Researcher: What is the target, and where does the binder sit?

Modeller: It is a putative auto-transporter adhesin head GIN domain-containing protein from Chryseobacterium, possibly just one domain of it. The site consists mostly of loops, rich in asparagine, with some lysines and hydrophobic side chains.

Researcher: The target sequence is: MNFTYNTLKLIVVIITFLPFQNYYSQMIKSELSLNDNVFNEINIKNFGKVFLSKGKANSFIIERNSDDDKYIDFKIVDGVVFLNSVHSTEESKKDNYNIYLTVKNENISINALNLGSFQTEDKADFKTIKLKIINCGHINLLVASQSLFLDLQNVFSLKIGGQTDALTLQKNNVILSNLRKLKVKNN

The starting minibinder, 87 residues long, is: MPKLPPFEMTIPALSVLEVIQHLRNYFGAADVETSGPAKDPEGDVAAAEIVKEAARLIARRKGYRPVRVRRSGNDYTIAFAPRPRRR

Computed backbone of the complex, before any changes:
Amino acid sequence: MNFTYNTLKLIVVIITFLPFQNYYSQMIKSELSLNDNVFNEINIKNFGKVFLSKGKANSFIIERNSDDDKYIDFKIVDGVVFLNSVHSTEESKKDNYNIYLTVKNENISINALNLGSFQTEDKADFKTIKLKIINCGHINLLVASQSLFLDLQNVFSLKIGGQTDALTLQKNNVILSNLRKLKVKNN
Amino acid sequence: MPKLPPFEMTIPALSVLEVIQHLRNYFGAADVETSGPAKDPEGDVAAAEIVKEAARLIARRKGYRPVRVRRSGNDYTIAFAPRPRRR
């Protein structure tokens, strides 16, 4: 019951439509209402691109096609955020809900299933980063952390850069890995 | 170019269409048009064959082909192998 986007959708469609009734008018961004809820873990499923950044305030922004028959099952229960992008009808679509996760917490824990990609928007300077990711095409991280824990299964491409004091990396079926640009202080 | 290894993936999904969409996302092939049935086929074998054909078109984007596809309950298991290289 947390989605009400009616007024802003119309304005965005009109502005982006001026050149064409094409790709611009079909992509909109909508912010989820977090209501100052405290959370320490994010469970996210079935998104296209996921972008992570550290910021001064928590902000979750969905990017989607305006005529998409998909919706977000979003809830926060006992400090855990649940985000699931759900299909509702039969059309085989290439449509991907993308999401921008801006988190103010110093410690972030994310469990993810069935993503296209997971990446940091800029250098993610969380104190601790814990990612458990299953079935993701591309993971691209730029970090500045004290602790980086990664538990990865069925990932086509993994790139990590930046620095961390401690790295724990568990891999199962990670096809391509490139950690050449990652500095780990505590070998 | 590094030699691509074979691998296997299990995708928990409610429908053939959800599997196909994930494969498009995974292989970065959102532009690959594949048609799946609006309603899942009545048998595990029929569902697996539809997924196998869609996976063939999608996974070639990264030099892979599906070798085996099986549906069991809400899980689709797909084994991928590198496509043979042309001489």

How do they meet?

Modeller: The binder's first strand runs along target N135, N154, N173 and I175. Its first helix spans from target H87 to F156, and binder K62 and Y64 also rest against F156. All structures and effects here are computed predictions, untested by experiment. Each mutant is built on and compared with the incumbent, the best design so far.

Researcher: I only have budget for mutants that improve binding. Does I11K+Q21G qualify?

Modeller: It doesn't; predicted binding goes down sharply. Binder I11, on the first strand, grazes target N114 and N135, while Q21, on the first helix, hydrogen-bonds to target H87. The mutant cannot be placed reliably. Glycine removes the bonding side chain and may loosen the helix, but either replacement could be responsible.

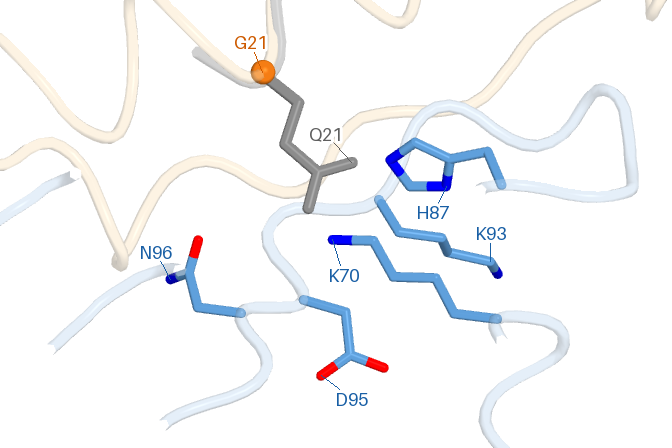
Q21G overlaid on the incumbent's pose near target K70, H87 and N96, with the old side chain gray, the new residue orange and target residues blue. Here and below, any dashes link polar atoms that lie close in one sampled model; the text goes by what most predictions agree on, which may be fewer bonds.

Researcher: Is T10Q likely to strengthen binding?

Modeller: No, it is predicted to weaken it greatly. Binder T10 makes a backbone hydrogen bond to target N135, and the mutant has no dependable docking position. Glutamine keeps those backbone atoms, so the effect may be indirect, perhaps through strand shape.

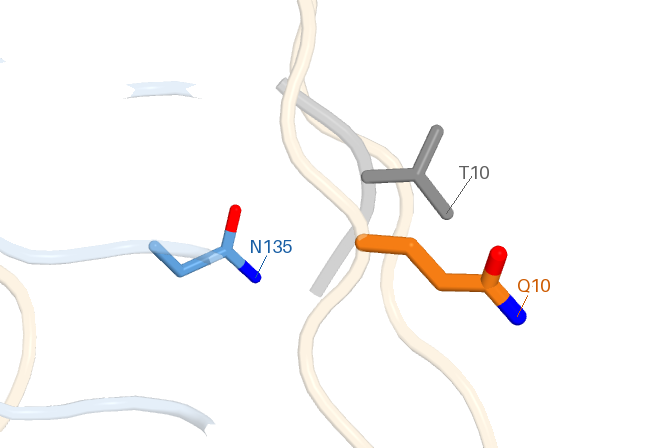
T10Q beside target N135.

Researcher: Should I prioritize L4I when choosing which binders to make?

Modeller: No, deprioritize it; modelled binding falls steeply. Binder L4, in a loop, only brushes target I175, yet isoleucine leaves the binding arrangement uncertain. So light a contact doesn't explain the loss.

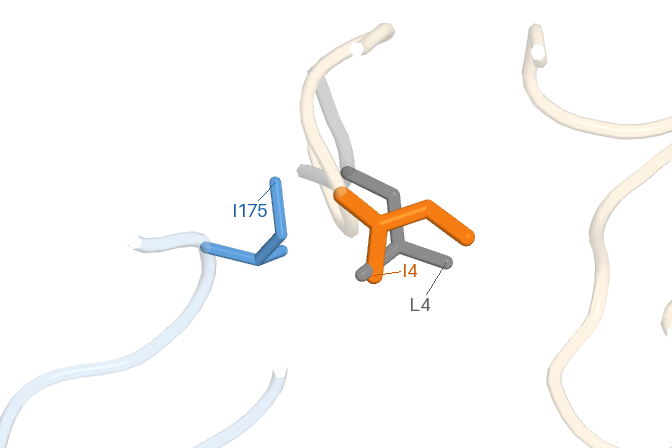
L4I overlaid on the incumbent's pose beside target I175.

Researcher: Judge the Q21D mutant: does binding to the target drop?

Modeller: No, predicted binding climbs. Like glutamine, aspartate lies against target H87 and hydrogen-bonds to it, but it adds a salt bridge to target K70. A negative charge beside that lysine plausibly explains the gain. Q21D joins the incumbent.

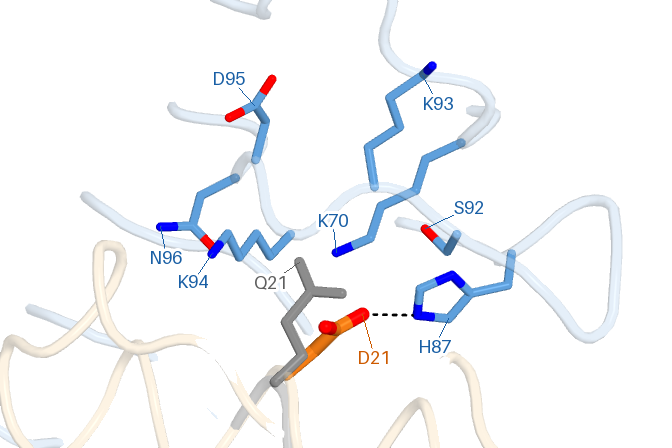
Q21D among target K70, H87, K93 and N96.

Researcher: Does I11Q+L17Y weaken the interaction between the binder and the target?

Modeller: Yes, it greatly weakens the modelled interaction. Binder I11 is marginal at the interface, while L17, on the first helix, rests against target H87, E90 and E91. No trustworthy complex emerges. Tyrosine may be too bulky there, though its effect isn't isolated.

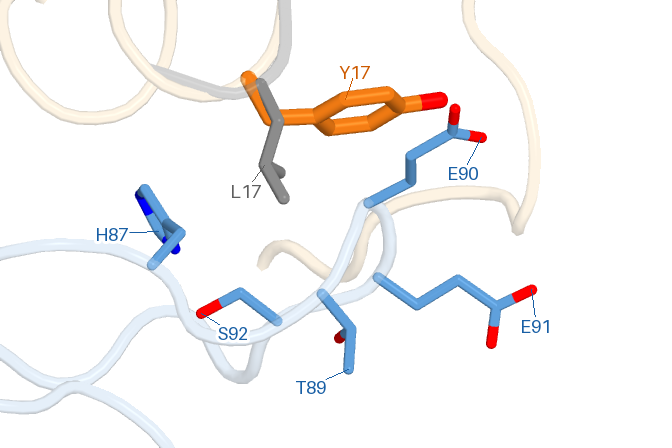
L17Y overlaid on the incumbent's pose near target H87, E90 and E91.

Researcher: Does T10V weaken or strengthen binding to the target?

Modeller: It weakens predicted binding severely. The incumbent's backbone bond to target N135 gives way to an unresolved interface. Valine has nearly threonine's shape and also suits strands, so the hydroxyl may matter. Given T10Q, polarity alone seems insufficient.

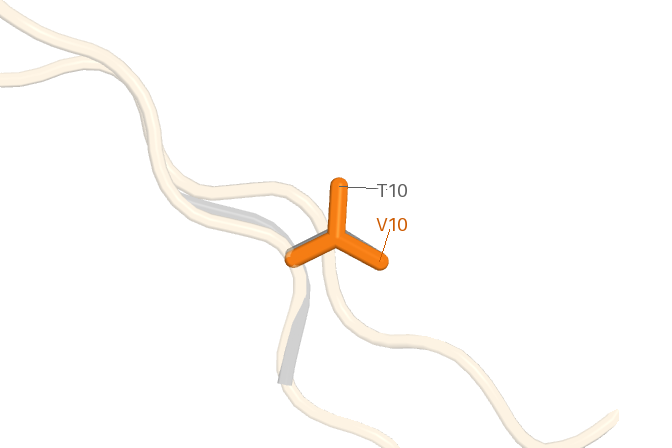
T10V on the binder's first strand, overlaid on the incumbent's pose.

Researcher: On my budget, does M9L+I11T qualify as an improvement?

Modeller: It doesn't; computed binding goes far down. Binder M9 lies across target N135 and N154, with I11 lightly touching nearby, and the mutant finds no convincing fit. Branched leucine may fit less well than flexible methionine, but I11T could contribute.

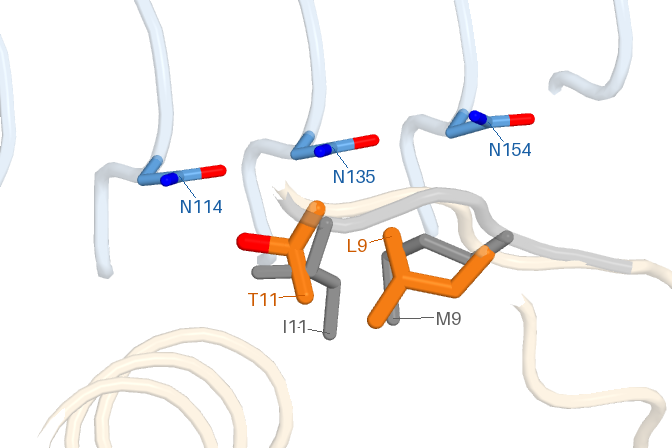
M9L+I11T overlaid on the incumbent's pose near target N114, N135 and N154.

Researcher: Is A48S likely to strengthen binding?

Modeller: No, a large weakening is expected. Binder A48, on the second helix, has no lasting target contact, yet serine leaves the binder's placement in doubt. The contacts offer no explanation, although serine's lower helix preference might affect the fold.

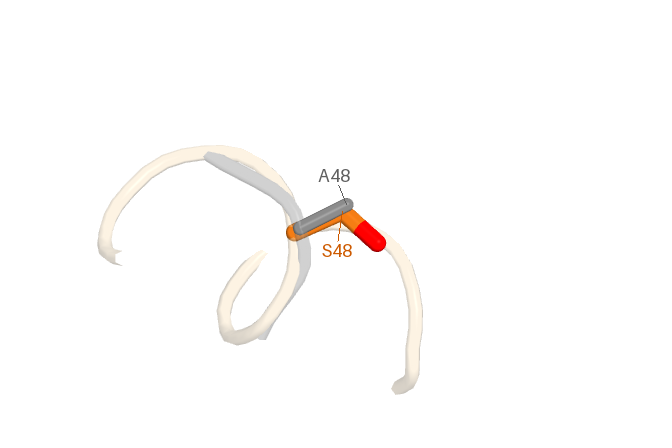
A48S on the binder's second helix, overlaid on the incumbent's pose.

Researcher: Should I prioritize M9K+R24K?

Modeller: No, deprioritize it; predicted binding falls heavily. Binder R24 has no persistent partner in this incumbent, whereas M9 covers target N135 and N154. The mutant doesn't dock reliably. A charge at position 9 may be unwelcome, but the two replacements can't be separated.

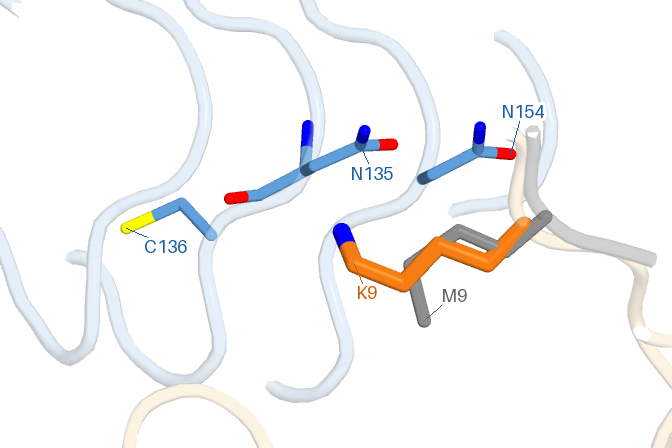
M9K overlaid on the incumbent's pose near target N135, C136 and N154.

Researcher: Judge I11T+N25A: does binding drop?

Modeller: Yes, modelled binding drops sharply. Binder N25, on the first helix, skims target F47, G48, N96, L115 and G116, and I11 also makes only light contact. The mutant's position is unresolved. Alanine removes an amide that could pair with those loops, though I11T again clouds the cause.

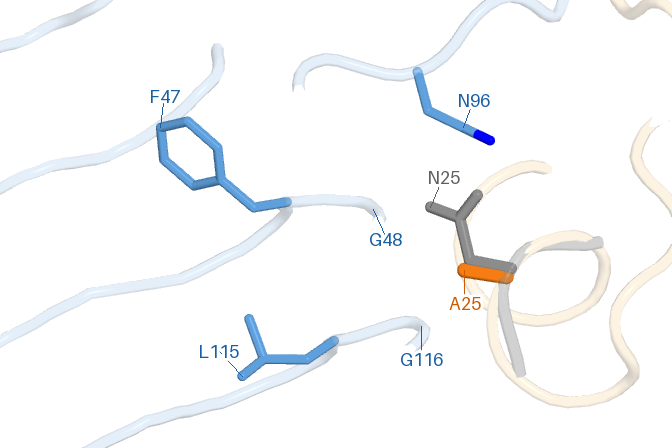
N25A overlaid on the incumbent's pose near target F47, N96 and G116.

Researcher: Does H22Q+G36A weaken the interaction?

Modeller: No, the predicted interaction tightens. Binder H22, on the first helix, leans on target N114 and N135; glutamine stays against N114 and hydrogen-bonds to N135. Binder D21 gains hydrogen bonds to target N96 and N114, and binder N25 gains one to the backbone of target F47. Meanwhile, binder M9 and T10 lose their packing and backbone bond with target N135, and binder P12 leaves target L113.

The richer helix network may outweigh those losses. Binder loop position 36 has no stable contact before or after, but neither replacement is isolated. Both join the incumbent.

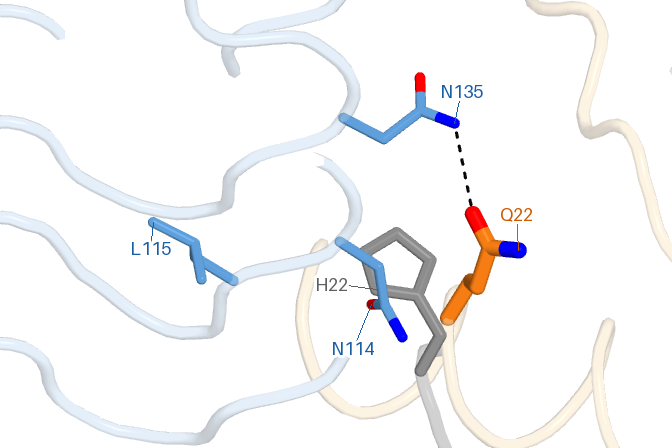
H22Q beside target N114, L115 and N135.

Researcher: Does T10V+Y26F weaken or strengthen binding?

Modeller: It weakens computed binding. Binder position 10 goes from a glancing contact to a backbone bond with target N154, and the ring at 26, on the first helix, stays against target N154, V155 and F156. However, binder D21 loses its packing against target H87, and binder N25 its bond to the backbone of target G116, which may explain the decline.

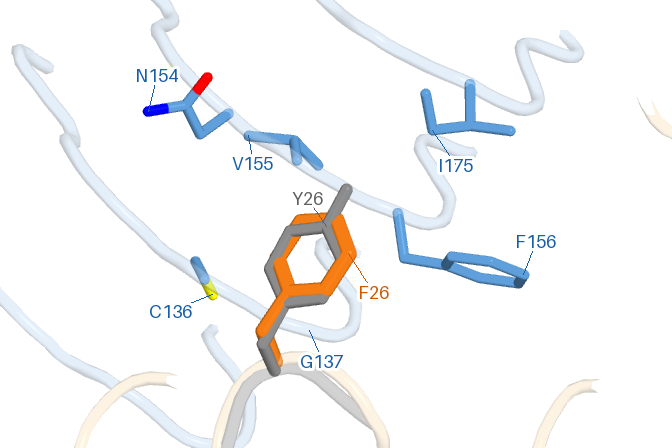
Y26F beside target N154, V155 and F156.

Researcher: Does P12N qualify for my budget?

Modeller: It doesn't; predicted binding goes down. Binder P12, on the first strand, grazes target N135, while asparagine holds no contact. Despite some new contacts elsewhere, the hydrogen bonds from binder D21 to target N96 and N114, and from binder Q22 to target N135, disappear. Proline's rigidity may help align that network.

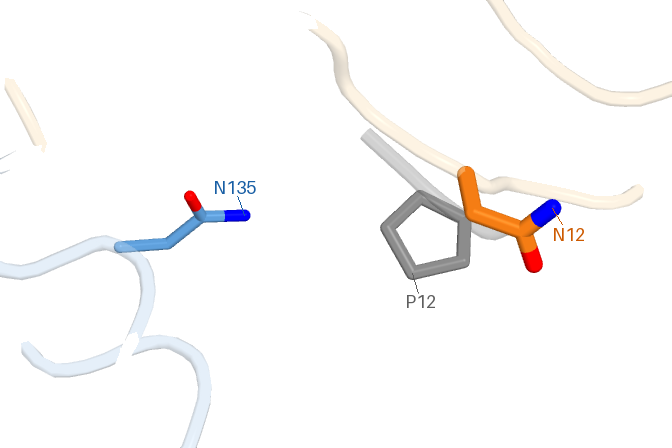
P12N near target N135.

Researcher: Is T10V+L14D likely to strengthen binding?

Modeller: No, it is expected to weaken it. Binder loop position 14 has no regular partner either way. V10 gains a backbone bond to target N135, and binder Y26 adds packing against target N135, C136 and G137. But the same D21 and Q22 bonds vanish as with P12N, suggesting they matter more than these additions.

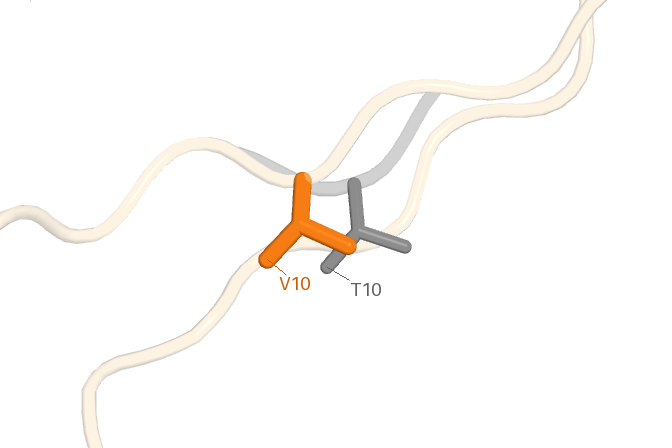
T10V on the binder's first strand.

Researcher: Should I prioritize T10V+D75R?

Modeller: No, deprioritize it; modelled binding falls a long way. Binder position 75, on the third strand, engages the target with neither side chain. The gains and losses match those of T10V+L14D, so the contacts don't explain why this fall is larger.

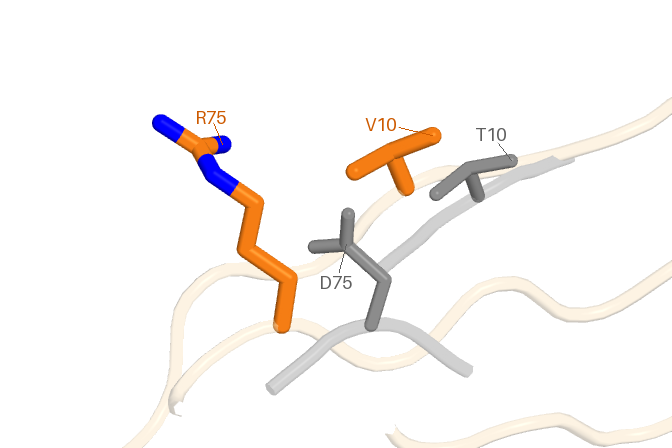
T10V+D75R on the binder.

Researcher: Judge Y26F alone: does binding drop?

Modeller: Yes, predicted binding drops. Both rings sit against target N154, V155 and F156, and binder P2 even gains contact with target L176. The tyrosine hydroxyl appears useful, although these contacts don't show why.

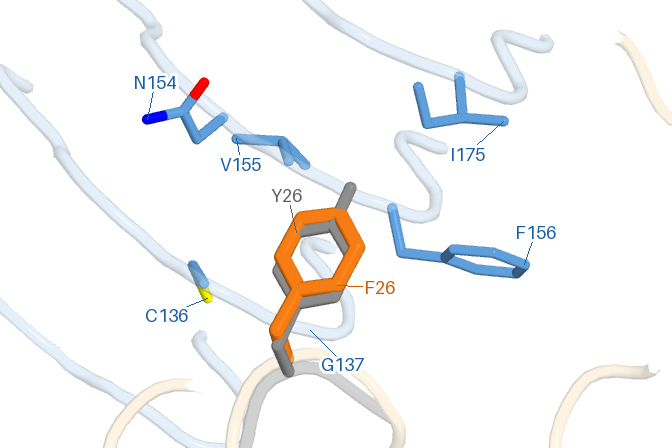
Y26F among target C136, N154, V155 and F156.

Researcher: Does M9S weaken the interaction?

Modeller: Yes, it weakens the computed interaction drastically. Binder M9 rests on target N154, and with serine no credible bound arrangement emerges. Together with the leucine and lysine mutants, this suggests a preference for a long, flexible, uncharged side chain.

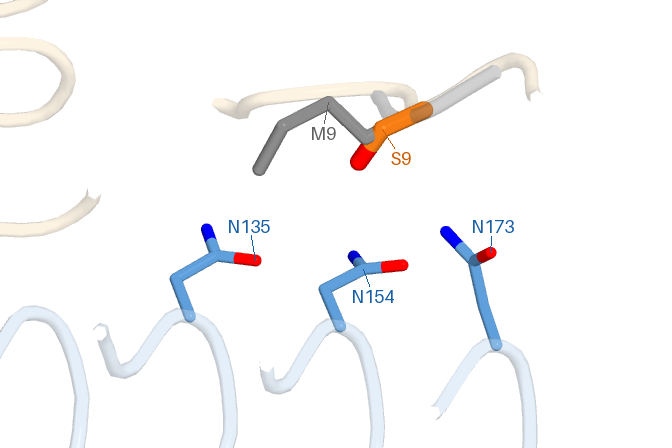
M9S overlaid on the incumbent's pose near target N135, N154 and N173.

Researcher: Does P12E weaken or strengthen binding?

Modeller: It weakens predicted binding. Glutamate loses proline's light touch on target N135, and the binder shifts. Binder M9 and T10 regain N135, but E8 loses its backbone bond to target N173, and D21 its packing against target H87 and bond to N96. Again, proline may hold the geometry.

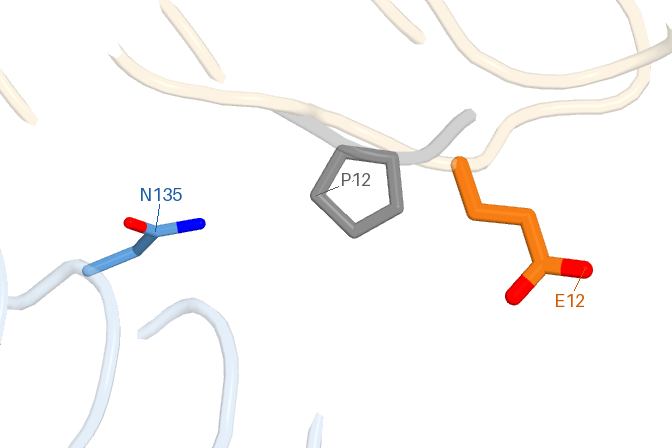
P12E near target N135.

Researcher: Which design is best overall?

Modeller: The one carrying Q21D+H22Q+G36A. It is predicted to bind far better than the start, with a confidently modelled interface. Its sequence is: MPKLPPFEMTIPALSVLEVIDQLRNYFGAADVETSAPAKDPEGDVAAAEIVKEAARLIARRKGYRPVRVRRSGNDYTIAFAPRPRRR

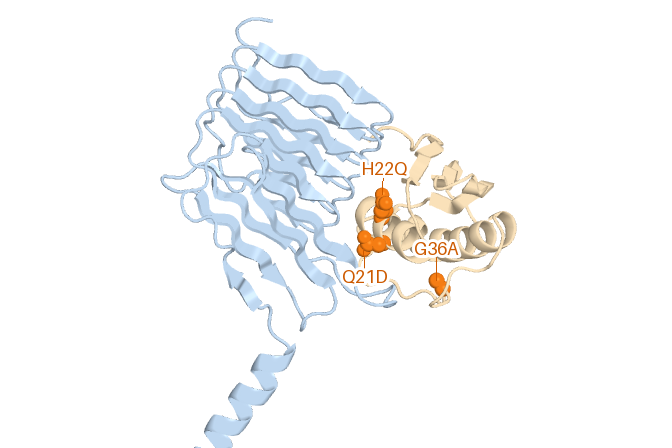
The final complex, with the target pale blue, the binder pale orange and the Q21D+H22Q+G36A side chains as orange spheres.

Researcher: What does this target want from a binder?

Modeller: The predictions favor a polar first helix matched to the target's loops. That means aspartate at binder 21, pairing with target K70 and bonding to N96 and N114; glutamine at 22 for target N135, though it is seen only alongside G36A; and asparagine at 25 for target N96, N114 and the backbones of F47 and G116.

Around that network, they favor keeping binder Y26, K62 and Y64 against target F156, methionine at 9 against target N154, and nonpolar P5 and F7 against target I175. Binder L17 meets target E90, the backbone of binder E8 bonds to target N173, and binder E33 forms a salt bridge with target K93.

They disfavor replacing binder T10 or P12, shortening M9 to serine, removing the Y26 hydroxyl, or trading the helix's hydrogen bonds for extra packing. Even mild replacements with little or no target contact, such as L4I and A48S, can carry a large predicted cost.